Target, a DUF4469 domain-containing protein from Riemerella: MSVFSITYKATGKADGTLIKGKNAEIKGIFIKIDGDNPKNGIIFKNLDTQNEVKLAKDSIVINEPSRLLILVSSDLGAGNYELSITTQSSKGSVLLKEPRTETLNTPITIV

Starting antibody Fv (chains prefixed H: and L:, each numbered sequentially): VH: QVQLVQSGAEVKKPGASVKVSCKAFGYTLTDYFLHWVRQAPGQGLEWVGWIDPEVGETNYAQKFQGRVTMTRDTSISTAYMELSRLRSDDTAVYYCARNAVKHPAMGIWGQGTMVTVSS VL: DIQMTQSPSSVSASVGDRVTIACRASESIYKYLNWYQQRPGKAPQLLIYAASNLQSGVPSRFSGSGSGTDFTLTINSLQPEDFATYYCQQLGSSPKTFGGGTKLEIK

In silico complex, binder last:
């Protein structure tokens, strides 16, 4: 599993800055959120407060092996964040027994 | 061409306040966080805090909590840092700096404002 | 607060040399480490973000590495314009602390 990037979906804007209440696109390899483990999901960690927010399931608008389209919750505070994806999806069709987590190397900004 | 232009040098007495301005050119002020960083003469860099110019939310280093106020006026694309109850060890160059385009590192810096606190 | 310790505090080197500067965080900051260059009398400029990524326009002779607590900046084949002070900065926690700096001087 590899997370390549996260970008604000609107065209012509700065990459890596997300806007509350707007869509963002996450690109990667084998990043589909799948399985019944409660740890599965997209996690934002605020790097000022250390608080973690797991994105609501219905905020994942597109959920594909190479692409996630998400609604950035308007309840996320402005700040710098660590983005992580936890999933049981794999290269094949069989779900992992234990979920795996990949963390984007670059912090993101939410405004 | 993106640029941050700061107000001119200030000389203040202990106990006074100073307000440094930072005017944004070539981009929309509210799209990016703005940081304030200071550097005492001959010393290293010290982070003061950030402001989100969209909503006015701030985060200050604990050392400055209660003495620093960061504000903005979006109608003139300008951010401000005010430091009160000045002491001689507040003598420094004060920089504003903006997040880079793709990441929150400080990619664009103002030219700096020298603030001298002396009796 | 996360303390950032740079070493050495200064280094003398010649044009063409390879220089390595270290930065240690008092607790893990994952990869959230930036490097800045400050020439005398100038504002700092961003060189490296997220430990190893070159900022746009930065020459390829600069490289960064590390994760967790231990990070390095390497300058291959020093040029005259590289004689400056270098700072690391962490973004893993507030306050976003800087290291004490490393002054690179001409020998």
């Amino acid at each position: 599993m590899s997370v390549f990037s996260i970008t604000y979906k609107a065209t012509g804007k700065a990459d890596g800055t997300l806007i509350k209440g707007k869509n963002a696109e996450i690109k990667g390899i084998f990043i589909k959120i799948d399985g019944d483990n409660p740890k599965n999901g997209i996690i934002f960690k605020n790097l000022d407060t250390q608080n973690e927010v797991k994105l609501a399931k219905d905020s994942i608008v597109i959920n594909e092996p190479s692409r996630l389209l998400i609604l950035v919750s308007s309840d996320l505070g402005a700040g710098n964040y660590e983005l992580s994806i936890t999933t049981q999806s794999s290269k094949g069709s069989v779900l992992l027994k234990e979920p795996r987590t990949e963390t984007l190397n670059t912090p993101i900004t939410i405004v | 061409q993106v640029q941050l232009v700061q107000s001119g040098a200030e000389v203040k007495k202990p106990g006074a306040s100073v307000k440094v301005s930072c005017k944004a050119f070539g981009y929309t002020l509210t799209d990016y966080f703005l940081h304030w960083v200071r550097q005492a003469p001959g010393q290293g860099l010290e982070w003061v805090g950030w402001i989100d110019p969209e909503v006015g939310e701030t985060n200050y280093a604990q050392k400055f909590q209660g003495r620093v106020t960061m504000t903005r006026d979006t109608s003139i694309s300008t951010a401000y840092m005010e430091l009160s109850r000045l002491r001689s060890d507040d003598t420094a160059v004060y920089y504003c700096a903006r997040n880079a385009v793709k990441h929150p590192a400080m990619g664009i810096w103002g030219q700096g404002t020298m603030v001298t606190v002396s009796s | 607060d996360i303390q950032m310790t740079q070493s050495p505090s200064s280094v003398s080197a010649s044009v063409g040399d390879r220089v390595t500067i270290a930065c240690r965080a008092s607790e893990s900051i994952y990869k959230y480490l930036n490097w800045y260059q400050q020439r005398p009398g100038k504002a700092p400029q961003l060189l490296i973000y997220a430990a190893s990524n070159l900022q746009s326009g930065v020459p390829s002779r600069f490289s960064g590495s590390g994760s967790g607590t231990d990070f390095t900046l390497t300058i291959n084949s020093l040029q005259p314009e590289d004689f400056a002070t270098y700072y690391c900065q962490q973004l893993g926690s507030s306050p976003k602390t800087f290291g004490g700096g490393t002054k690179l001087e001409i020998k």

All structures and outcomes below are computed predictions, plausible but untested by experiment.

## Mutant 1: H:Glu57 and L:Leu91

Per the model, H:Glu57Arg with L:Leu91Phe probably lowers affinity for the target sharply. In the starting design, H:Glu57 only grazes target Ala78, and L:Leu91 lightly touches target Leu47 and Pro107. The mutant cannot be placed reliably on the target, so its contacts offer no explanation. Either the charge reversal or the bulkier ring could be responsible. The starting design remains the running best.

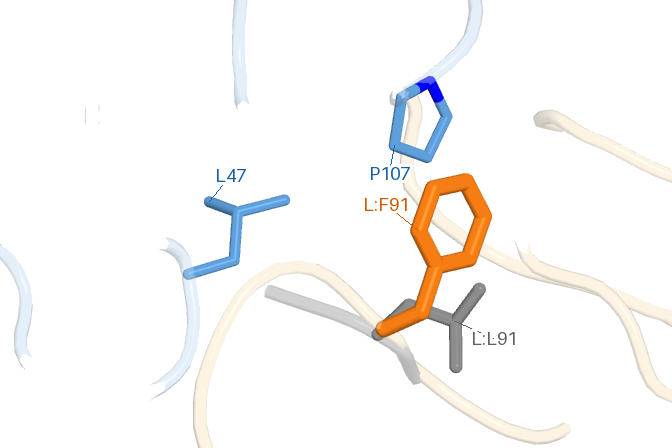
L:Leu91Phe overlaid on the earlier pose beside target Leu47 and Pro107, with the old side chain gray, the new one orange and target residues blue. Here and below, any dashes link polar atoms that lie close in one sampled model; the discussion ignores those that don't recur across predictions.

## Mutant 2: H:Asp52

The H:Asp52His variant is predicted to be a stronger binder than the running best. In CDR-H2, the aspartate hardly reaches target Ala78, whereas histidine rests against both Ala78 and Val111. A largely neutral ring plausibly suits these nonpolar side chains better than a short, charged carboxylate does. The edit is carried forward.

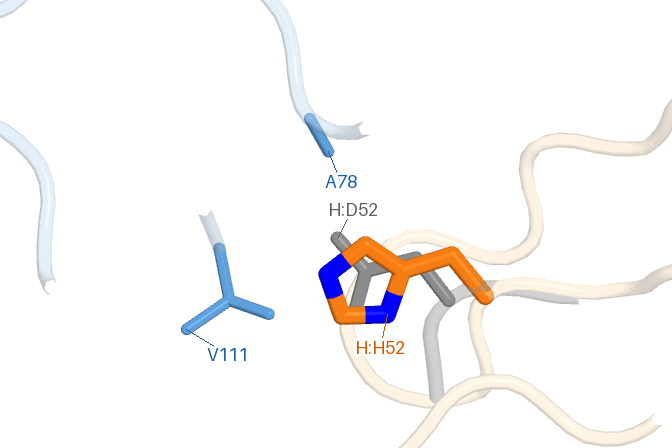
H:Asp52His beside target Ala78 and Val111.

## Mutant 3: L:Tyr32

Judged against the running best, L:Tyr32Asn confers greatly diminished predicted binding. This CDR-L1 tyrosine lies against target Leu47, Glu82 and Pro107 and hydrogen-bonds to Glu82. No dependable pose emerges with asparagine, which can form hydrogen bonds but is probably too small to span the same surface. The tyrosine stays.

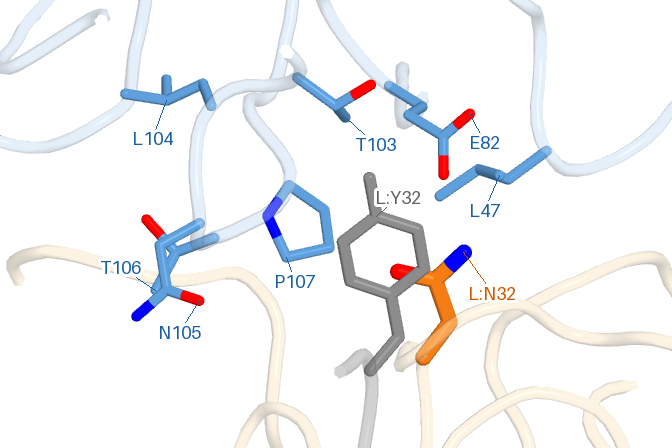
L:Tyr32Asn among target Leu47, Glu82 and Thr103 through Pro107.

## Mutant 4: L:Tyr30

The complex bearing L:Tyr30Leu is expected to be much looser than with the running best. L:Tyr30, also in CDR-L1, sits against target Thr103 and hydrogen-bonds to that residue's backbone and to target Asn105. The mutant's placement is uncertain, but leucine has neither a ring nor a hydroxyl, which suggests that hydrophobicity alone is insufficient here. The edit is dropped.

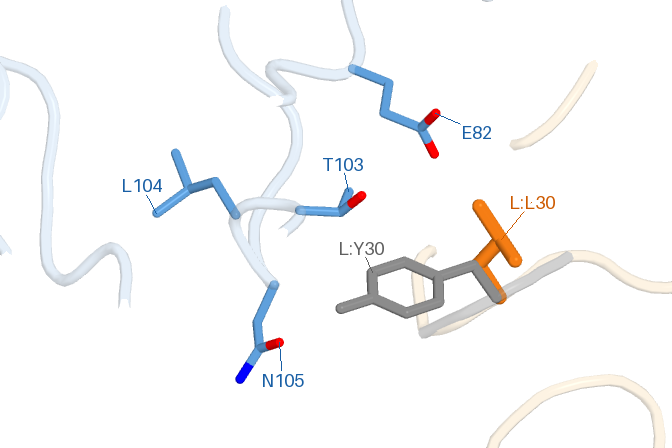
L:Tyr30Leu overlaid on the earlier pose, near target Glu82, Thr103, Leu104 and Asn105.

## Mutant 5: H:Val101 and H:Lys102

The computed affinity conferred by H:Val101Glu with H:Lys102Gln trails that of the running best. At H:101 in CDR-H3, valine and glutamate alike just brush target Asp15. H:Lys102 lies against target Asp15 and Gly16, while glutamine only skims these and Ala14. Looser packing and a more negative loop beside an aspartate could both contribute, although the two edits cannot be separated. The pair is not kept.

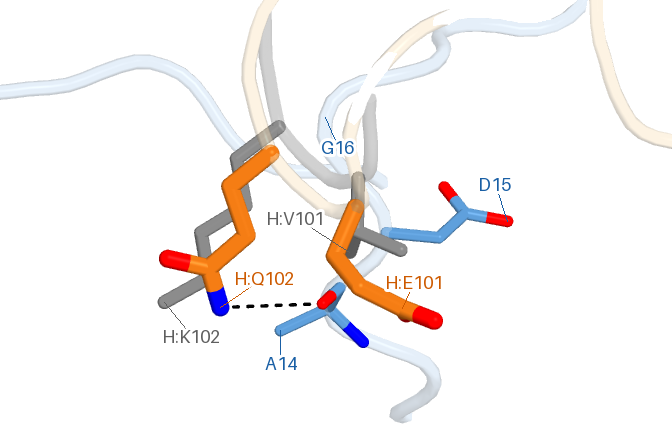
H:Val101Glu and H:Lys102Gln beside target Ala14, Asp15 and Gly16.

## Mutant 6: H:Pro104 and L:Tyr30

Per the model, combining H:Pro104Asn and L:Tyr30Asn probably causes a large drop in affinity. The CDR-H3 proline nestles against target Asn80 and Pro107, and the tyrosine engages target Thr103 and Asn105. Both rings give way to small polar amides, and no trustworthy pose results. Since replacing L:Tyr30 alone is costly in mutant 4, this says little about the proline. Both original residues stay.

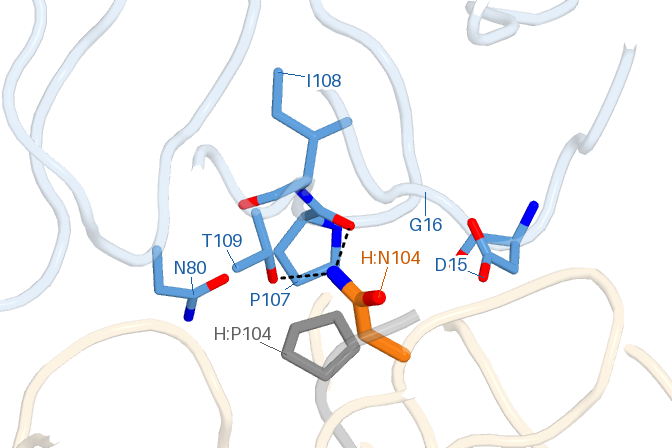
H:Pro104Asn among target Asp15, Gly16, Asn80 and Pro107 through Thr109.

## Mutant 7: H:Lys102 and L:Tyr30

The variant with H:Lys102Gln and L:Tyr30Arg is modelled as a weaker binder than the running best. Arginine still leans on target Thr103 and adds a salt bridge to target Glu82, but lacks the tyrosine's hydrogen bonds. Glutamine again makes only glancing contact around target Asp15.

Elsewhere, L:Tyr32 and L:Leu91 gain packing, while CDR-L3 loses hydrogen bonds to target Leu47 and Gln50. The new salt bridge and packing apparently do not cover the losses, and the running best is unchanged.

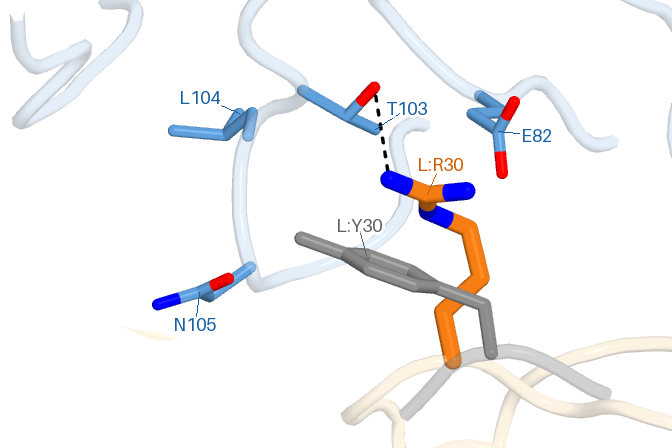
L:Tyr30Arg beside target Glu82, Thr103, Leu104 and Asn105.

## Mutant 8: H:Glu57 and L:Ala50

Judged against the running best, H:Glu57Lys with L:Ala50Arg is predicted to diminish binding severely. H:Glu57 is at the fringe of target Ala78, and L:Ala50 in CDR-L2 fits against target Thr106. A long arginine may crowd that spot, or the charge reversal at H:57 may be unfavorable. Without a reliable pose, both ideas remain conjecture. Neither edit is retained.

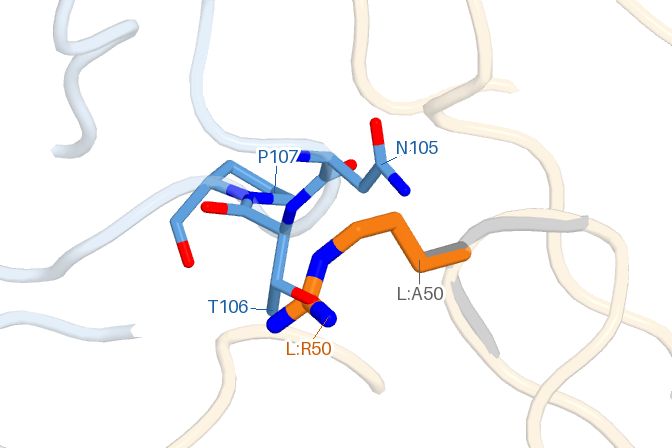
L:Ala50Arg overlaid on the earlier pose, near target Asn105, Thr106 and Pro107.

## Mutant 9: L:Ser94 and L:Lys96

The complex bearing L:Ser94Lys and L:Lys96Arg is predicted to be tighter than with the running best. In CDR-L3, L:Ser94 hydrogen-bonds to target Asp48, and the new lysine does so through its backbone. L:Lys96 has a salt bridge to that aspartate and a hydrogen bond to the backbone of target Leu47. Arginine gives up both and just reaches target Asn80 and Thr109.

These local changes do not explain the gain, but the binder also shifts on the target. H:Tyr32, H:Phe33 and H:Trp50 now meet target Asp15, Thr17 and Thr109, respectively. H:Phe33 leaves target Ala78 and Gly79, and H:Trp50 loses its hydrogen bond to target Asp48. The benefit may come from this new seating. Both edits are carried forward.

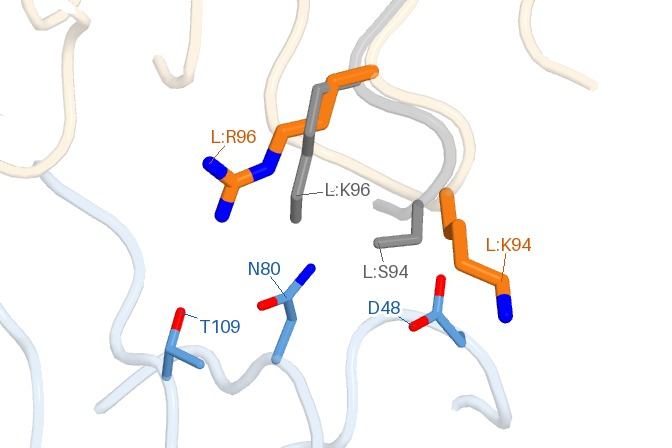
L:Ser94Lys and L:Lys96Arg near target Asp48, Asn80 and Thr109, with the old binder overlaid on the new pose.

## Mutant 10: L:Tyr30 and L:Lys94

The modelled affinity conferred by L:Tyr30Arg with L:Lys94Ser falls far behind that of the running best. Arginine keeps contact with target Thr103 but hydrogen-bonds to its side chain instead of its backbone. The restored serine scarcely touches target Asp48. Farther away, H:Asp31 comes off target Lys13, and H:Asn99 and H:Val101 lose hydrogen bonds to target Asp15. Light-chain edits thus seem able to unsettle the heavy chain's hold. Both are dropped.

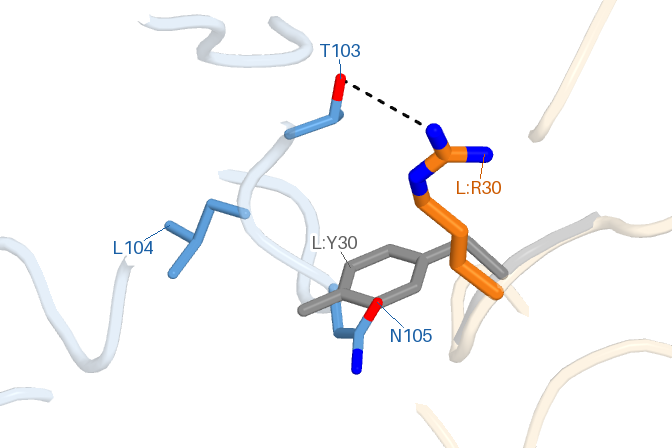
L:Tyr30Arg near target Thr103, Leu104 and Asn105, with the old binder overlaid on the new pose.

## Mutant 11: H:Phe33 and H:Val101

Per the model, H:Phe33Gln with H:Val101Glu probably boosts affinity for the target. In CDR-H1, the phenylalanine's packing against target Thr17, Thr109 and Val111 gives way to a hydrogen bond from the glutamine's backbone to target Asp15. H:Glu101 keeps valine's backbone-to-backbone bond with Asp15, adds another with target Ala14 and forms a salt bridge with target Lys13.

Nearby, H:Asn99 gains a hydrogen bond to the Asp15 backbone, while H:Asp31 and H:His52 pick up target Thr11 and Thr17, respectively. This polar network plausibly outweighs the lost ring. The same glutamate makes no salt bridge in mutant 5, so its value seems to depend on the pose and its neighbors. Both edits are carried forward.

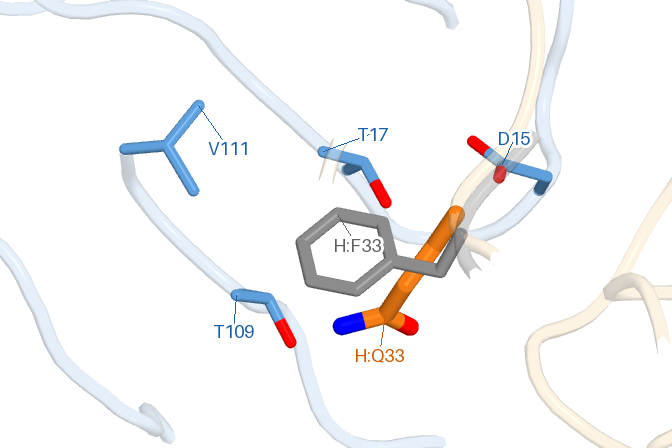
H:Phe33Gln among target Asp15, Thr17, Thr109 and Val111.

## Mutant 12: H:Asn99 and L:Gly92

The variant with H:Asn99Gln and L:Gly92Ile is expected to be a much weaker binder than the running best. H:Asn99 in CDR-H3 hydrogen-bonds to both the backbone and side chain of target Asp15, while L:Gly92 grazes target Leu47 and Asn80. An extra methylene could misalign the amide, and isoleucine could strain or crowd CDR-L3. The model settles on no pose that would distinguish these possibilities, and neither edit is kept.

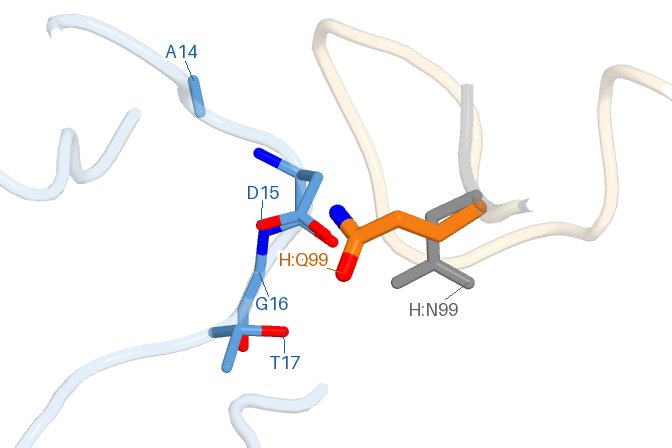
H:Asn99Gln overlaid on the earlier pose, beside target Ala14 through Thr17.

## Mutant 13: H:Asn99

Judged against the running best, H:Asn99Lys confers far poorer computed binding. Despite its complementary charge, lysine loses the hydrogen bonds to target Asp15 and merely brushes it, Thr17 and Thr109. H:Asp31 and H:Tyr32 also part from target Lys13, and new contacts with target Asp48 and Thr103 do not appear to compensate. Length and hydrogen-bond geometry seem to matter more here than charge. The asparagine stays.

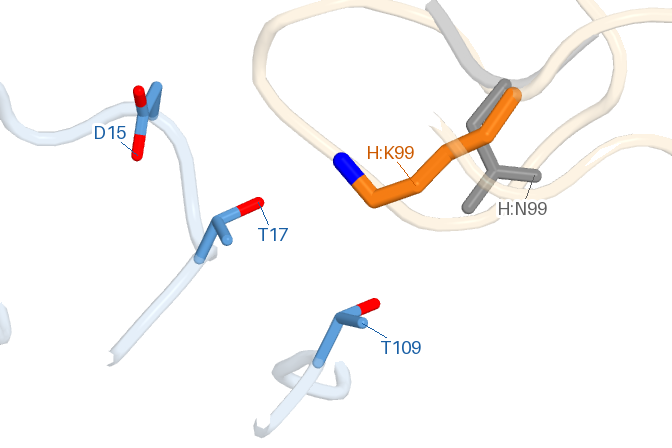
H:Asn99Lys near target Asp15, Thr17 and Thr109, with the old binder overlaid on the new pose.

## Mutant 14: H:Glu57 and L:Ser93

The complex bearing H:Glu57Trp and L:Ser93Lys is modelled as looser than with the running best. H:Glu57 by now rests on target Val111, and tryptophan extends that contact to Ala78, but H:Val55 loses target Ile19. At L:93, either side chain only skims the surface around target Asp48 and Asn80. The large indole may displace CDR-H2, though its effect is not isolated. The running best stands.

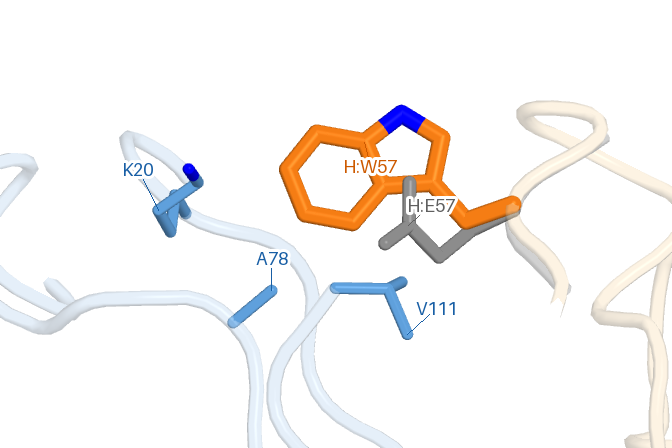
H:Glu57Trp beside target Lys20, Ala78 and Val111.

## Mutant 15: H:His52 and H:Glu57

The predicted affinity conferred by H:His52Phe with H:Glu57Asp trails that of the running best. Phenylalanine keeps histidine's contacts with target Thr17 and Val111 and adds Ile19, which H:Val55 loses. The shorter aspartate hardly reaches Val111. H:Gln33 trades its bond to target Asp15 for one to Thr17, and H:Asp31 leaves target Thr11. Added contact at one position thus seems to be outweighed by losses around it. Both edits are discarded.

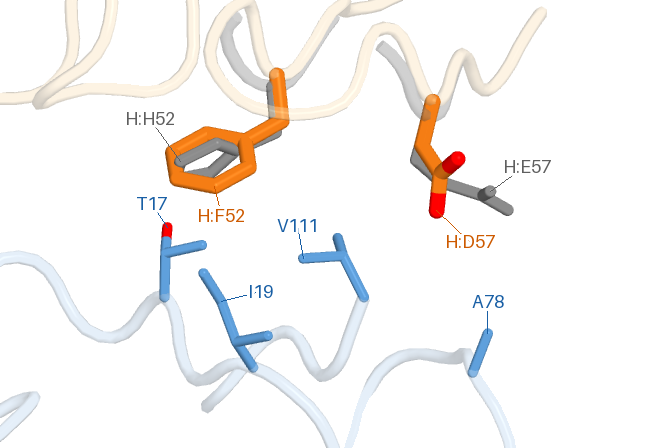
H:His52Phe and H:Glu57Asp among target Thr17, Ile19, Ala78 and Val111.

## Mutant 16: H:Gln33

Per the model, H:Gln33Tyr probably lowers affinity by a wide margin. Tyrosine recovers the earlier phenylalanine's packing against target Thr17, Thr109 and Val111, but the backbone hydrogen bond to target Asp15 disappears. H:Trp50 and H:Val55 also lose target Val111 and Ile19, respectively. Although L:Lys94 gains a salt bridge with target Asp48, an aromatic ring at H:33 appears to keep the heavy chain from seating as well. The glutamine stays.

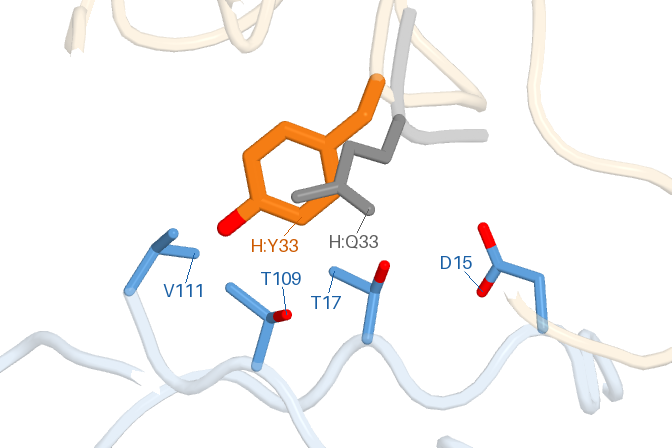
H:Gln33Tyr among target Asp15, Thr17, Thr109 and Val111.

## Mutant 17: H:Tyr32

The H:Tyr32Val variant is about the same as the running best in predicted binding. Both side chains lie against target Lys13 and Asp15, and H:Glu101 gains some packing against Lys13. This heavy-chain position apparently needs neither the ring nor the hydroxyl. With no clear gain, the edit is not carried forward.

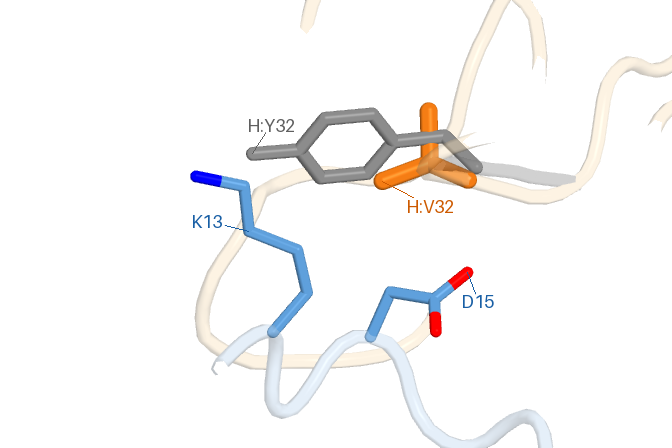
H:Tyr32Val beside target Lys13 and Asp15.

## Mutant 18: H:Glu101

Judged against the running best, H:Glu101Met is expected to diminish binding. Methionine is similar in length but uncharged, so the salt bridge to target Lys13 is lost. The backbone bonds with target Ala14 and Asp15 fade to light contact, and H:Asp31 leaves target Thr11. In this pose, the charge pair plausibly holds CDR-H3 where its backbone can bond to the target. The glutamate stays.

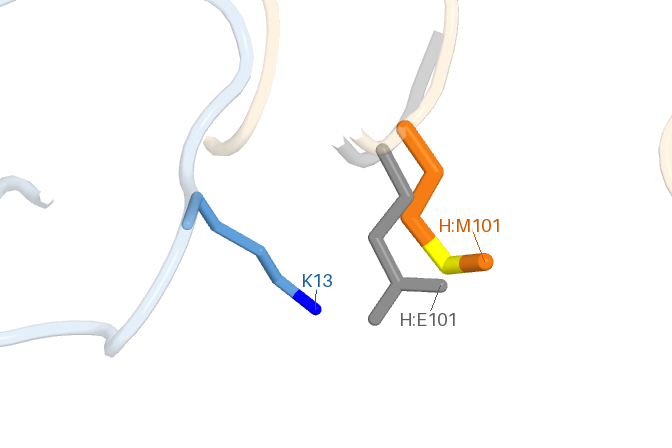
H:Glu101Met beside target Lys13.

## The final design

The overall best is mutant 11, which carries H:Phe33Gln, H:Asp52His, H:Val101Glu, L:Ser94Lys and L:Lys96Arg. It is predicted to bind far better than the starting design, and its interface is modelled with confidence.

Final sequence: VH: QVQLVQSGAEVKKPGASVKVSCKAFGYTLTDYQLHWVRQAPGQGLEWVGWIHPEVGETNYAQKFQGRVTMTRDTSISTAYMELSRLRSDDTAVYYCARNAEKHPAMGIWGQGTMVTVSS VL: DIQMTQSPSSVSASVGDRVTIACRASESIYKYLNWYQQRPGKAPQLLIYAASNLQSGVPSRFSGSGSGTDFTLTINSLQPEDFATYYCQQLGSKPRTFGGGTKLEIK

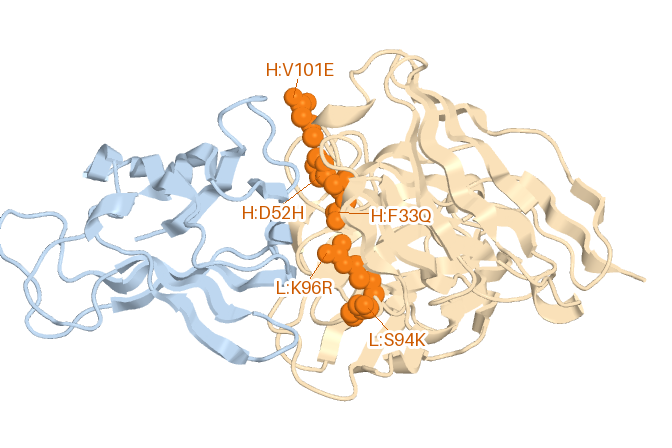
The whole final complex, with the target pale blue, the binder pale orange and the side chains that differ from the start as orange spheres.

## What this target wants

At the target's Lys13 to Asp15 loop, the predictions favor precisely placed polar groups. These are a short amide at H:99 for Asp15, a glutamate at H:101 for Lys13, and backbone hydrogen bonds from H:Gln33, H:Glu101 and H:His103. Glutamine is preferred to tyrosine at H:33, whereas H:32 accepts either tyrosine or valine.

Around target Glu82 and Thr103 to Pro107, they favor tyrosines at L:30 and L:32, which combine broad packing with hydrogen bonding. On the strand surface formed by target Thr17, Ile19, Thr109 and Val111, CDR-H2 supplies packing through residues including H:Trp50, H:His52 and H:Val55, with histidine preferred to aspartate at H:52. L:Lys94 and L:Arg96 are favored as a pair, and in the final complex they hydrogen-bond to target Asp48 and Thr109, the lysine through its backbone.

The predictions argue against replacing either of those light-chain tyrosines, lengthening H:Asn99 or removing the charge at H:101. Mutants that alter H:Glu57, H:Lys102 or H:Pro104, or enlarge L:Ala50 or L:Leu91 through L:Ser93, also fare worse, though always alongside a second edit. Above all, they disfavor gaining one new contact or salt bridge at the expense of the hydrogen bonds around target Asp15.